# Side-chain replacements in a minibinder against a SUKH-3 immunity protein

A tryptophan with a large, flat indole ring marks the binding site on the SUKH-3 immunity protein from Microlunatus. Other aromatic residues lie on nearby strands, among acidic side chains and arginines. An 81-residue minibinder meets this surface with three strands and a helix.

Target sequence: MVDLEPTAADLADLVVRMTELAWPTTEDERLVLFDQLGLHDVESPRPDENVPGAERRWFASDLSSGLGGTATMFRGEFLGLGLFAYDEPVEDGERARVGYAAVRELVSRRLGPPVEEWGSAAEPACLWHPGPLMIDLYCFQRQRSGIMIGPDHADRSAAYEELASLTDGG

Starting binder sequence: MKIIAYRFFFYGLEADTQEEADELANEKIDAAYESVREEVDANPNLELVDFADLKKRVYFDPDTGKWYANVEIEVVTEKEE

A model of the two together, with the target as the first chain:
Amino acid sequence: MVDLEPTAADLADLVVRMTELAWPTTEDERLVLFDQLGLHDVESPRPDENVPGAERRWFASDLSSGLGGTATMFRGEFLGLGLFAYDEPVEDGERARVGYAAVRELVSRRLGPPVEEWGSAAEPACLWHPGPLMIDLYCFQRQRSGIMIGPDHADRSAAYEELASLTDGG
Amino acid sequence: MKIIAYRFFFYGLEADTQEEADELANEKIDAAYESVREEVDANPNLELVDFADLKKRVYFDPDTGKWYANVEIEVVTEKEE
Repeated sequence: MVDLEPTAADLADLVVRMTELAWPTTEDERLVLFDQLGLHDVESPRPDENVPGAERRWFASDLSSGLGGTATMFRGEFLGLGLFAYDEPVEDGERARVGYAAVRELVSRRLGPPVEEWGSAAEPACLWHPGPLMIDLYCFQRQRSGIMIGPDHADRSAAYEELASLTDGG
Repeated sequence: MKIIAYRFFFYGLEADTQEEADELANEKIDAAYESVREEVDANPNLELVDFADLKKRVYFDPDTGKWYANVEIEVVTEKEE
């Protein structure tokens, strides 16, 4: 049996709660949301060297010491965040495979089926679009294994991606 | 302990099929990770942590009849001080 830390139920509940709260616009509102969800910044904001007006910070979760992610502000507005879980130092991690399937199922029970799905059997991905948000879920098995799940404000992300495309190629 | 992040953007990767677009994205992810691995290997005070941000979107554009992938990846290291 695969031991998931945090449990897929706890992770799915966290993500679904994000869809049930008013999505913040400002940094002060983001900090209120993070406090409500048991999330806290673990570094000062860093400017994105590639996208003017964007900045990121790493955060941690009270849910698990191994659960963390990155939150992004763009032009003074909160875009969203990504949570990383179920990491293993192997290319074909069982936790990532089992965790992806479980989180997808549990989120889908609350939000309905994903509006899009793609990827291979080993590295699936899906998307939900609840209201103003896009929630991506990825399973990655390259170099290391794990999953990422994170809501972004759809319209703000589109503006960010438009600017980011001008700096393509990294 | 200091966090050092490396961010990569690959936008509008074009292919004829969904599977090809997905593989183009995966190749970029691999290349980004390898690039950071090389930096860590060259600096004994750096330790590779993992992905801090990975967004991979594969989609069909009916106007062009092609598949596309967008990749944003942030790879995180820690520096001992």

All structures and binding changes here are computed predictions, not measurements. Each mutant is built on, and compared with, the best design so far, called the incumbent. Replacements always refer to the binder.

## 1. Q18G + D30N

Q18G + D30N is predicted to impair binding severely. In the binder's helix, Q18 grazes target E117 and W118, while D30 forms a salt bridge with target R142. The mutant has no reliable pose. Asparagine removes the charge and glycine may weaken the helix, but their effects cannot be separated.

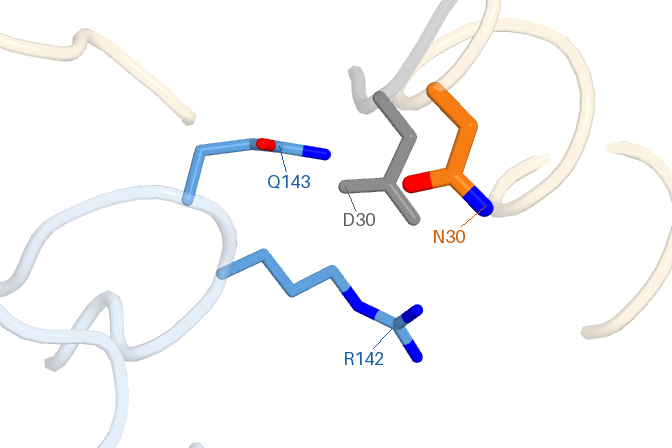
D30N near target R142 and Q143, with the old side chain gray, the new one orange and target residues blue. Throughout, dashed lines are the polar contacts of just the one model drawn; some don't hold up in repeat predictions, and the text doesn't count them.

## 2. D53N

In this binder, D53N leaves modelled binding essentially unchanged. D53, on the second strand, forms a salt bridge with target R56, whereas the neutral asparagine only brushes R56 and F84. That bridge appears dispensable.

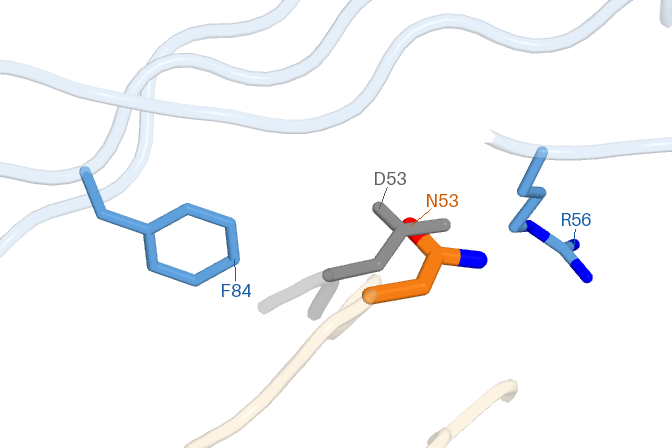
D53N beside target R56 and F84.

## 3. F51V + L54M

The F51V + L54M mutant is predicted to bind about as well as the incumbent. Both original second-strand residues rest against target F140. Methionine keeps that contact and the smaller valine loses it, suggesting that a ring at position 51 is not essential.

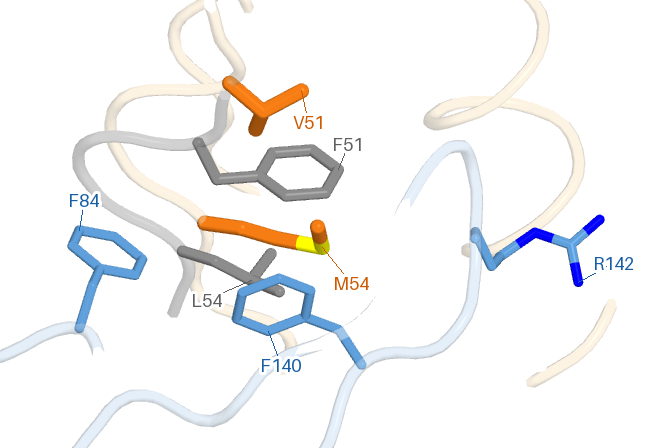
F51V + L54M with target F84, F140 and R142.

## 4. E72M

E72M, on the third strand, disfavors binding in the prediction. E72 lies near the like-charged target E161, so removing its charge might seem helpful, yet the mutant cannot be placed with confidence. The starting contacts do not explain the loss.

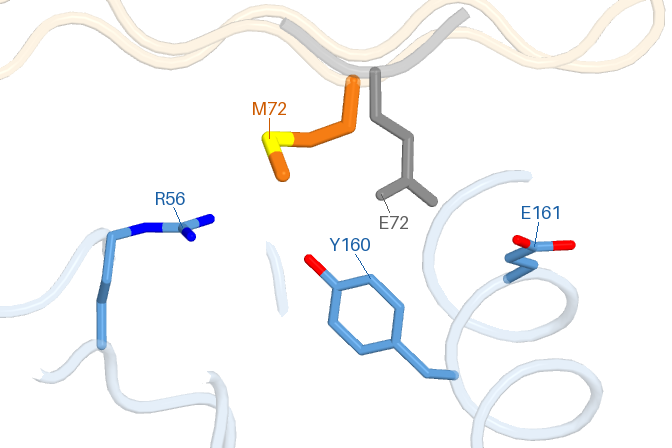
E72M near target R56, Y160 and E161.

## 5. K55A

The prediction for K55A is weaker binding, with no dependable pose. From the second strand, K55 forms salt bridges with target D136 and D152 and lies against Y138. Alanine offers neither charge nor reach, so the loss probably reflects an acidic patch left without its partner.

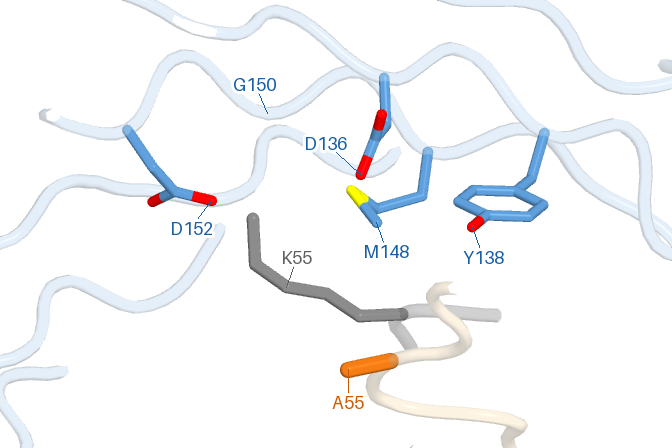
K55A with target D136, Y138, M148 and D152.

## 6. E23H

E23H does not appreciably alter predicted binding. Neither glutamate nor histidine at this helix position makes lasting contact with the target, which probably explains the tolerance.

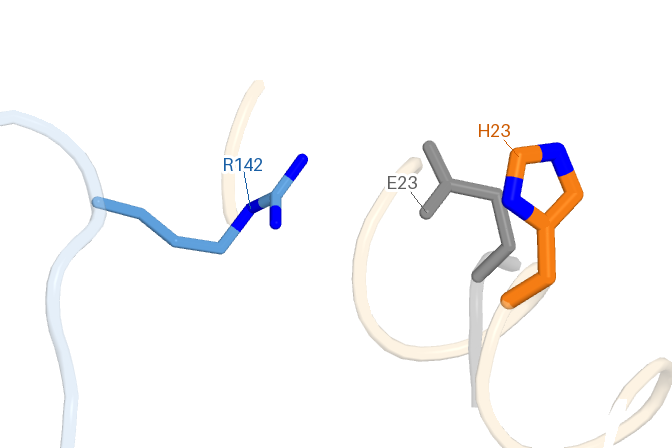
E23H and target R142.

## 7. R7L

The R7L mutant is expected to match the incumbent in binding. On the first strand, R7 forms a salt bridge with target D48 and a backbone hydrogen bond to N50, but also presses against the like-charged R56. Leucine keeps only packing against D48 and R56. The lost attraction and relieved repulsion may roughly cancel.

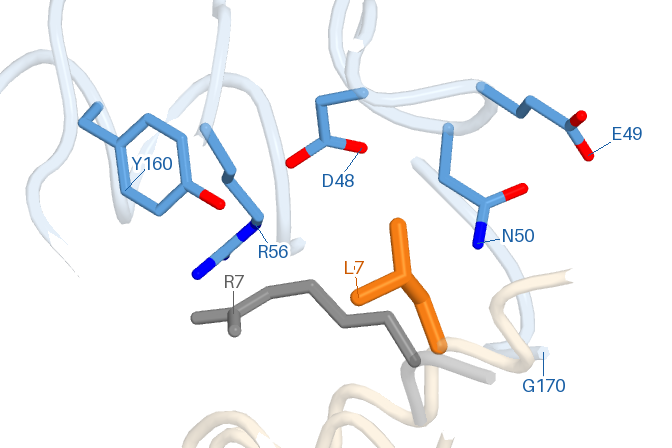
R7L among target D48, N50 and R56.

## 8. D30W + F51Y

D30W + F51Y disfavors computed binding and leaves the pose uncertain. Tryptophan removes the helix's salt bridge to target R142, while tyrosine adds a hydroxyl to the ring that meets target F140. Both mutants lacking D30 fare poorly, which hints that the bridge matters, although neither isolates it.

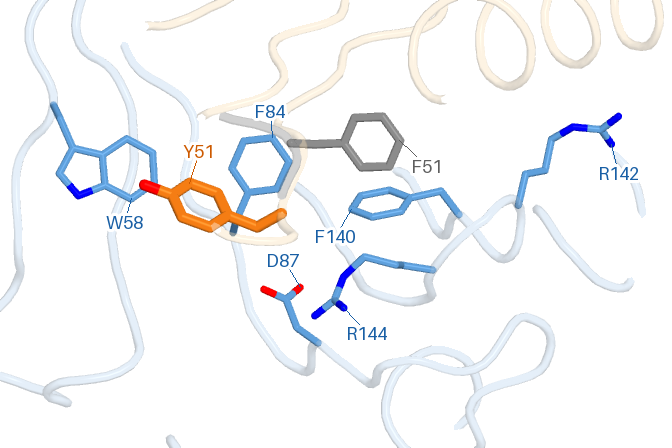
F51Y near target F84, F140 and R144, with the mutant laid onto the earlier design's pose.

## 9. Q18L + K56M

For Q18L + K56M, the prediction is greatly impaired binding. Binder Q18 has only glancing contacts, and binder K56, on the second strand, makes a backbone hydrogen bond to target Y138. No credible pose emerges. A backbone bond should not require lysine, so these contacts leave the size of the loss unexplained.

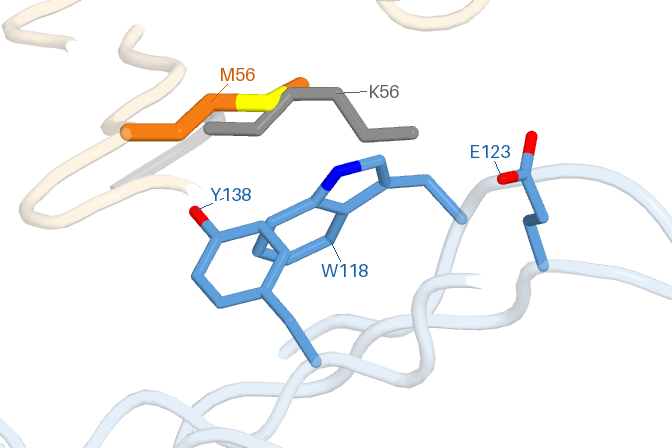
K56M near target W118, E123 and Y138.

## 10. R57Y + E72Y

R57Y + E72Y sharply reduces modelled binding, and the mutant's placement is unreliable. Binder R57 pairs with target E116 and lies against W118, an arrangement suited to a long, positive side chain. Tyrosine cannot keep the salt bridge. However, replacing E72 alone is already harmful, so the loss cannot be assigned to R57Y.

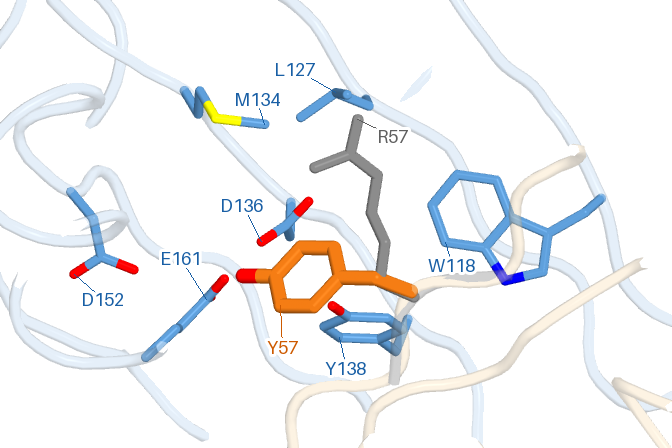
R57Y near target W118, D136 and Y138, with the mutant laid onto the earlier design's pose.

## 11. E23F

The E23F mutant is predicted to bind on a par with the incumbent. Like glutamate and histidine, phenylalanine finds no steady partner from this helix position. Added hydrophobic surface seems to offer little where it does not meet the target.

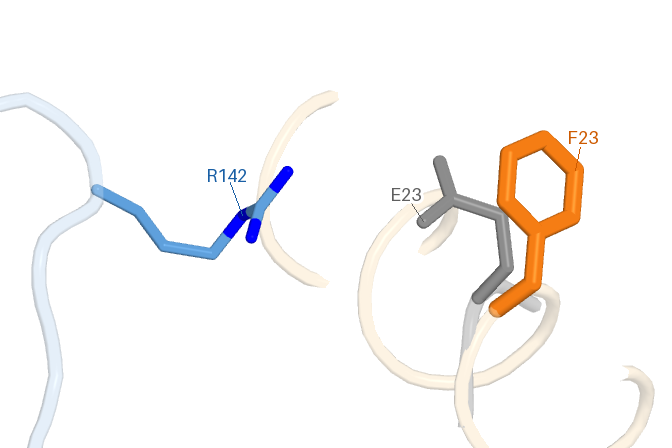
E23F and target R142.

## 12. D50E

D50E, on the second strand, has a neutral influence on predicted binding. Binder D50 forms a salt bridge with target R144 near the like-charged D87. The longer glutamate gives up the bridge, rests on target W58 and remains close to D87, apparently an even trade.

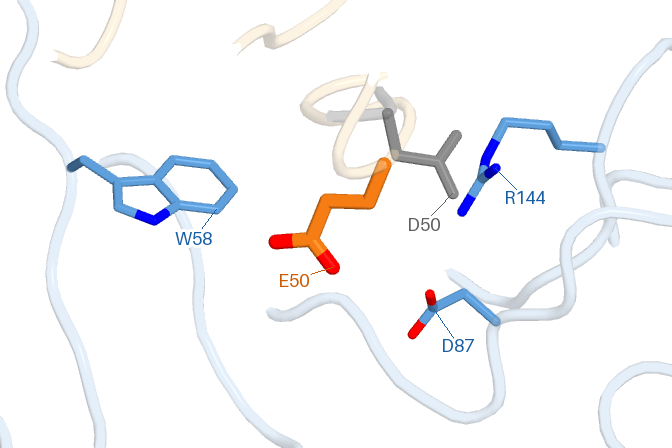
D50E with target W58, D87 and R144.

## 13. D22W

The prediction for D22W is greatly improved binding, and this mutant becomes the incumbent. From the helix, aspartate scarcely reaches target G119 and S120, whereas tryptophan lies against both and against E123. Glycine and serine leave the loop backbone accessible, and a broad ring probably covers it well.

Other contacts shift too. Binder D30 gains a hydrogen bond to target Q143, A52 meets target F84, and D53 takes over from L54 against target F140.

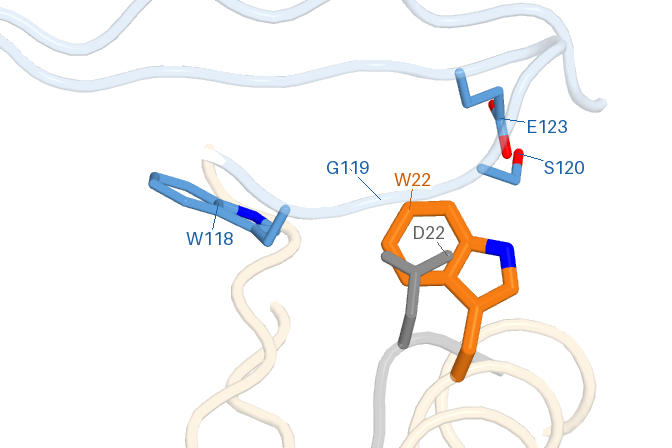
D22W with target W118, G119, S120 and E123.

## 14. F9T

F9T boosts predicted binding and is carried forward alongside W22. On the first strand, F9 touches target N50, V51, Y160, A164 and G169. Threonine keeps the packing on N50 and forms a hydrogen bond between its backbone and that of G169, while binder Y11 picks up target A164. The smaller, strand-favoring residue may let the backbones approach more closely.

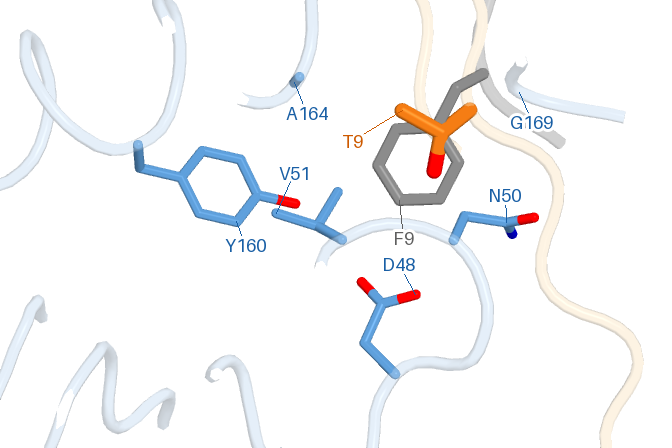
F9T among target N50, V51, Y160, A164 and G169.

## 15. D53H

The D53H mutant is predicted to bind far more weakly than the incumbent. Binder D53 now rests on target F140, whereas histidine sits against target R56 and hydrogen-bonds to R56 and T70. Meanwhile, binder T9 loses its backbone bond to target G169. The new bonds may come at the cost of the wider fit.

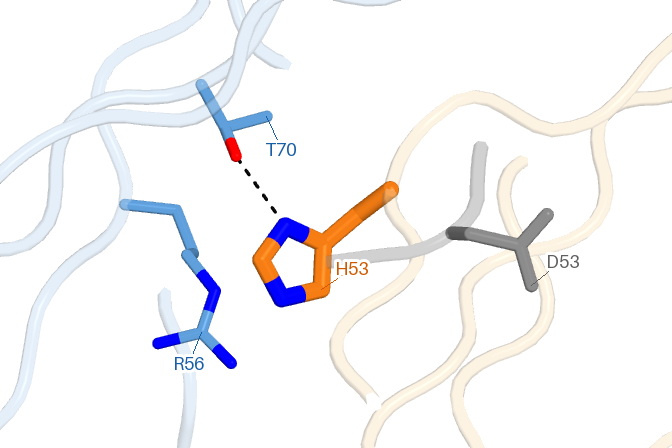
D53H near target R56 and T70, with the old binder laid onto the new pose.

## 16. A5V + R7E

A5V + R7E, both on the first strand, favors binding in the prediction, and the pair joins the incumbent. Alanine only skims target R46, while valine nestles against R46 and W58. Glutamate trades the salt bridge with target D48 for bridges with R46 and R56, keeping the backbone bond to N50.

Binder E7 now lies near the like-charged D48, but an acid plausibly suits the two arginines. Neither replacement is tested alone, so the gain belongs to the pair.

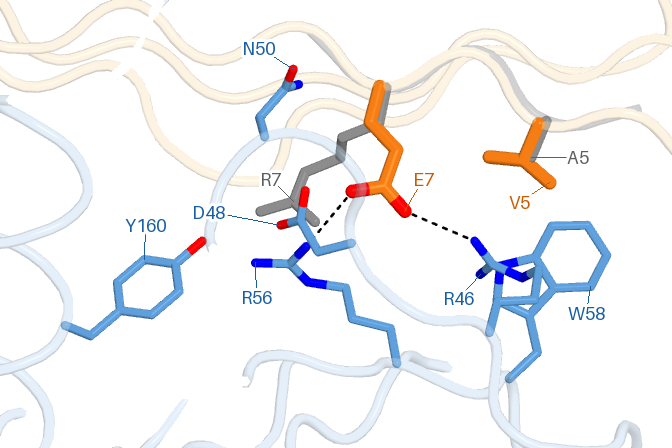
A5V + R7E with target R46, D48, N50, R56 and W58.

## 17. Y33W + V58P

Y33W + V58P is predicted to impair binding severely. On the helix, tryptophan keeps tyrosine's contact with target Q143 and adds R144. On the second strand, proline still touches target W118, as valine does. Farther away, binder E7 and T9 lose their backbone bonds to target N50 and G169. Proline may distort the strand, although Y33W could also contribute.

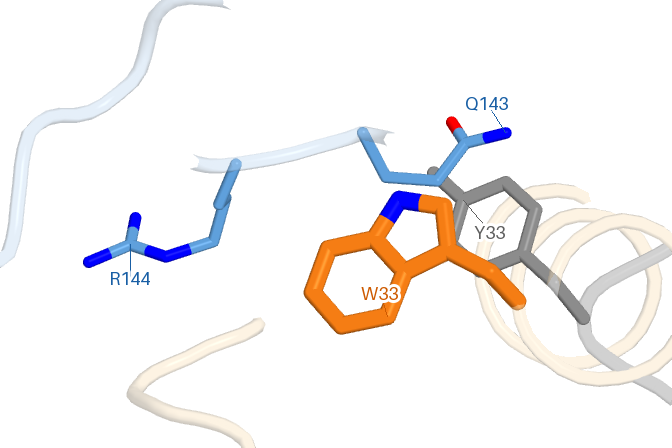
Y33W beside target Q143 and R144.

## 18. A52N + D53H

A52N + D53H leaves modelled binding about the same, and the incumbent stands. Asparagine retains alanine's contact with target F84. Histidine stays on target F140, as aspartate does, and also touches R142 and hydrogen-bonds to its backbone.

The contrast with mutant 15 suggests that the effect of histidine depends on its surroundings. Either A52N or the inherited A5V + R7E could account for the difference.

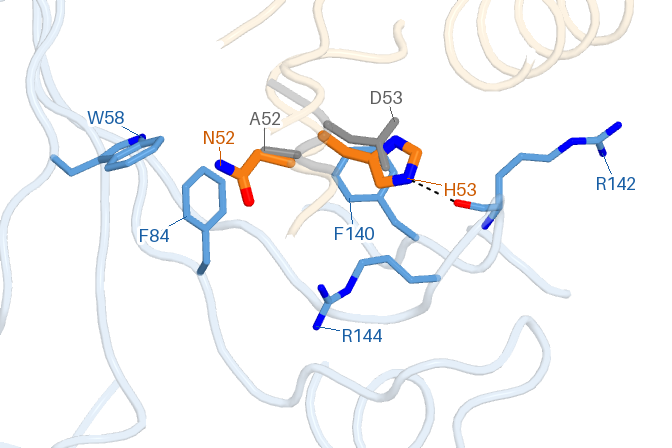
A52N + D53H with target F84, F140 and R142.

## The final design

The best design is mutant 16, which carries A5V + R7E + F9T + D22W. It is predicted to bind far better than the starting binder, and its interface is modelled with confidence.

Final binder sequence: MKIIVYEFTFYGLEADTQEEAWELANEKIDAAYESVREEVDANPNLELVDFADLKKRVYFDPDTGKWYANVEIEVVTEKEE

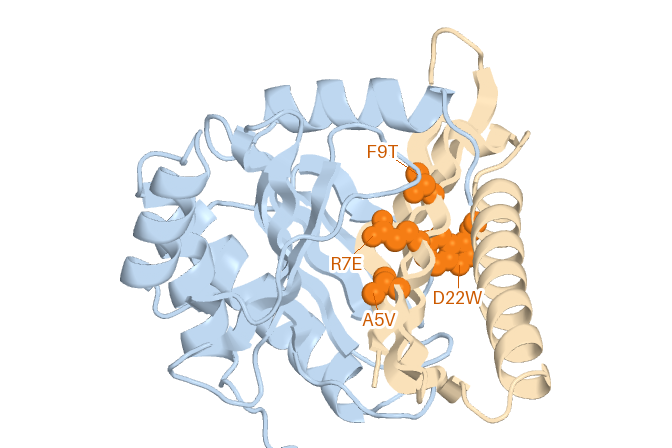
The whole final complex, with the target pale blue, the binder pale orange and side chains that differ from the start as orange spheres.

## What this target wants from a binder

The predictions favor a broad aromatic ring at binder position 22, covering target G119, S120 and E123. On the first strand, they favor a small threonine at position 9, bonded to target N50 and G169. They also favor valine at 5 together with glutamate at 7, facing target R46, W58 and R56.

Binder K55 and E72 are worth keeping, since replacing either alone weakens predicted binding. In the final model, K55 pairs with target D136 and E161, while E72 pairs with target R56 and hydrogen-bonds to Y160. Less direct evidence supports an acid at binder position 30 for target R142, and binder R57 and V58 against target W118.

Positions 23, 50, 51 and 54 tolerate some changes without a predicted gain, and position 53 accepts asparagine, though histidine is risky. The predictions argue against removing the charges at 55 and 72. They also caution against proline at 58 and changes at 18 or 56, although those are tested only in pairs. Throughout, extra local contacts are no guarantee of improvement, and preserving the first strand's backbone bonds appears to matter more.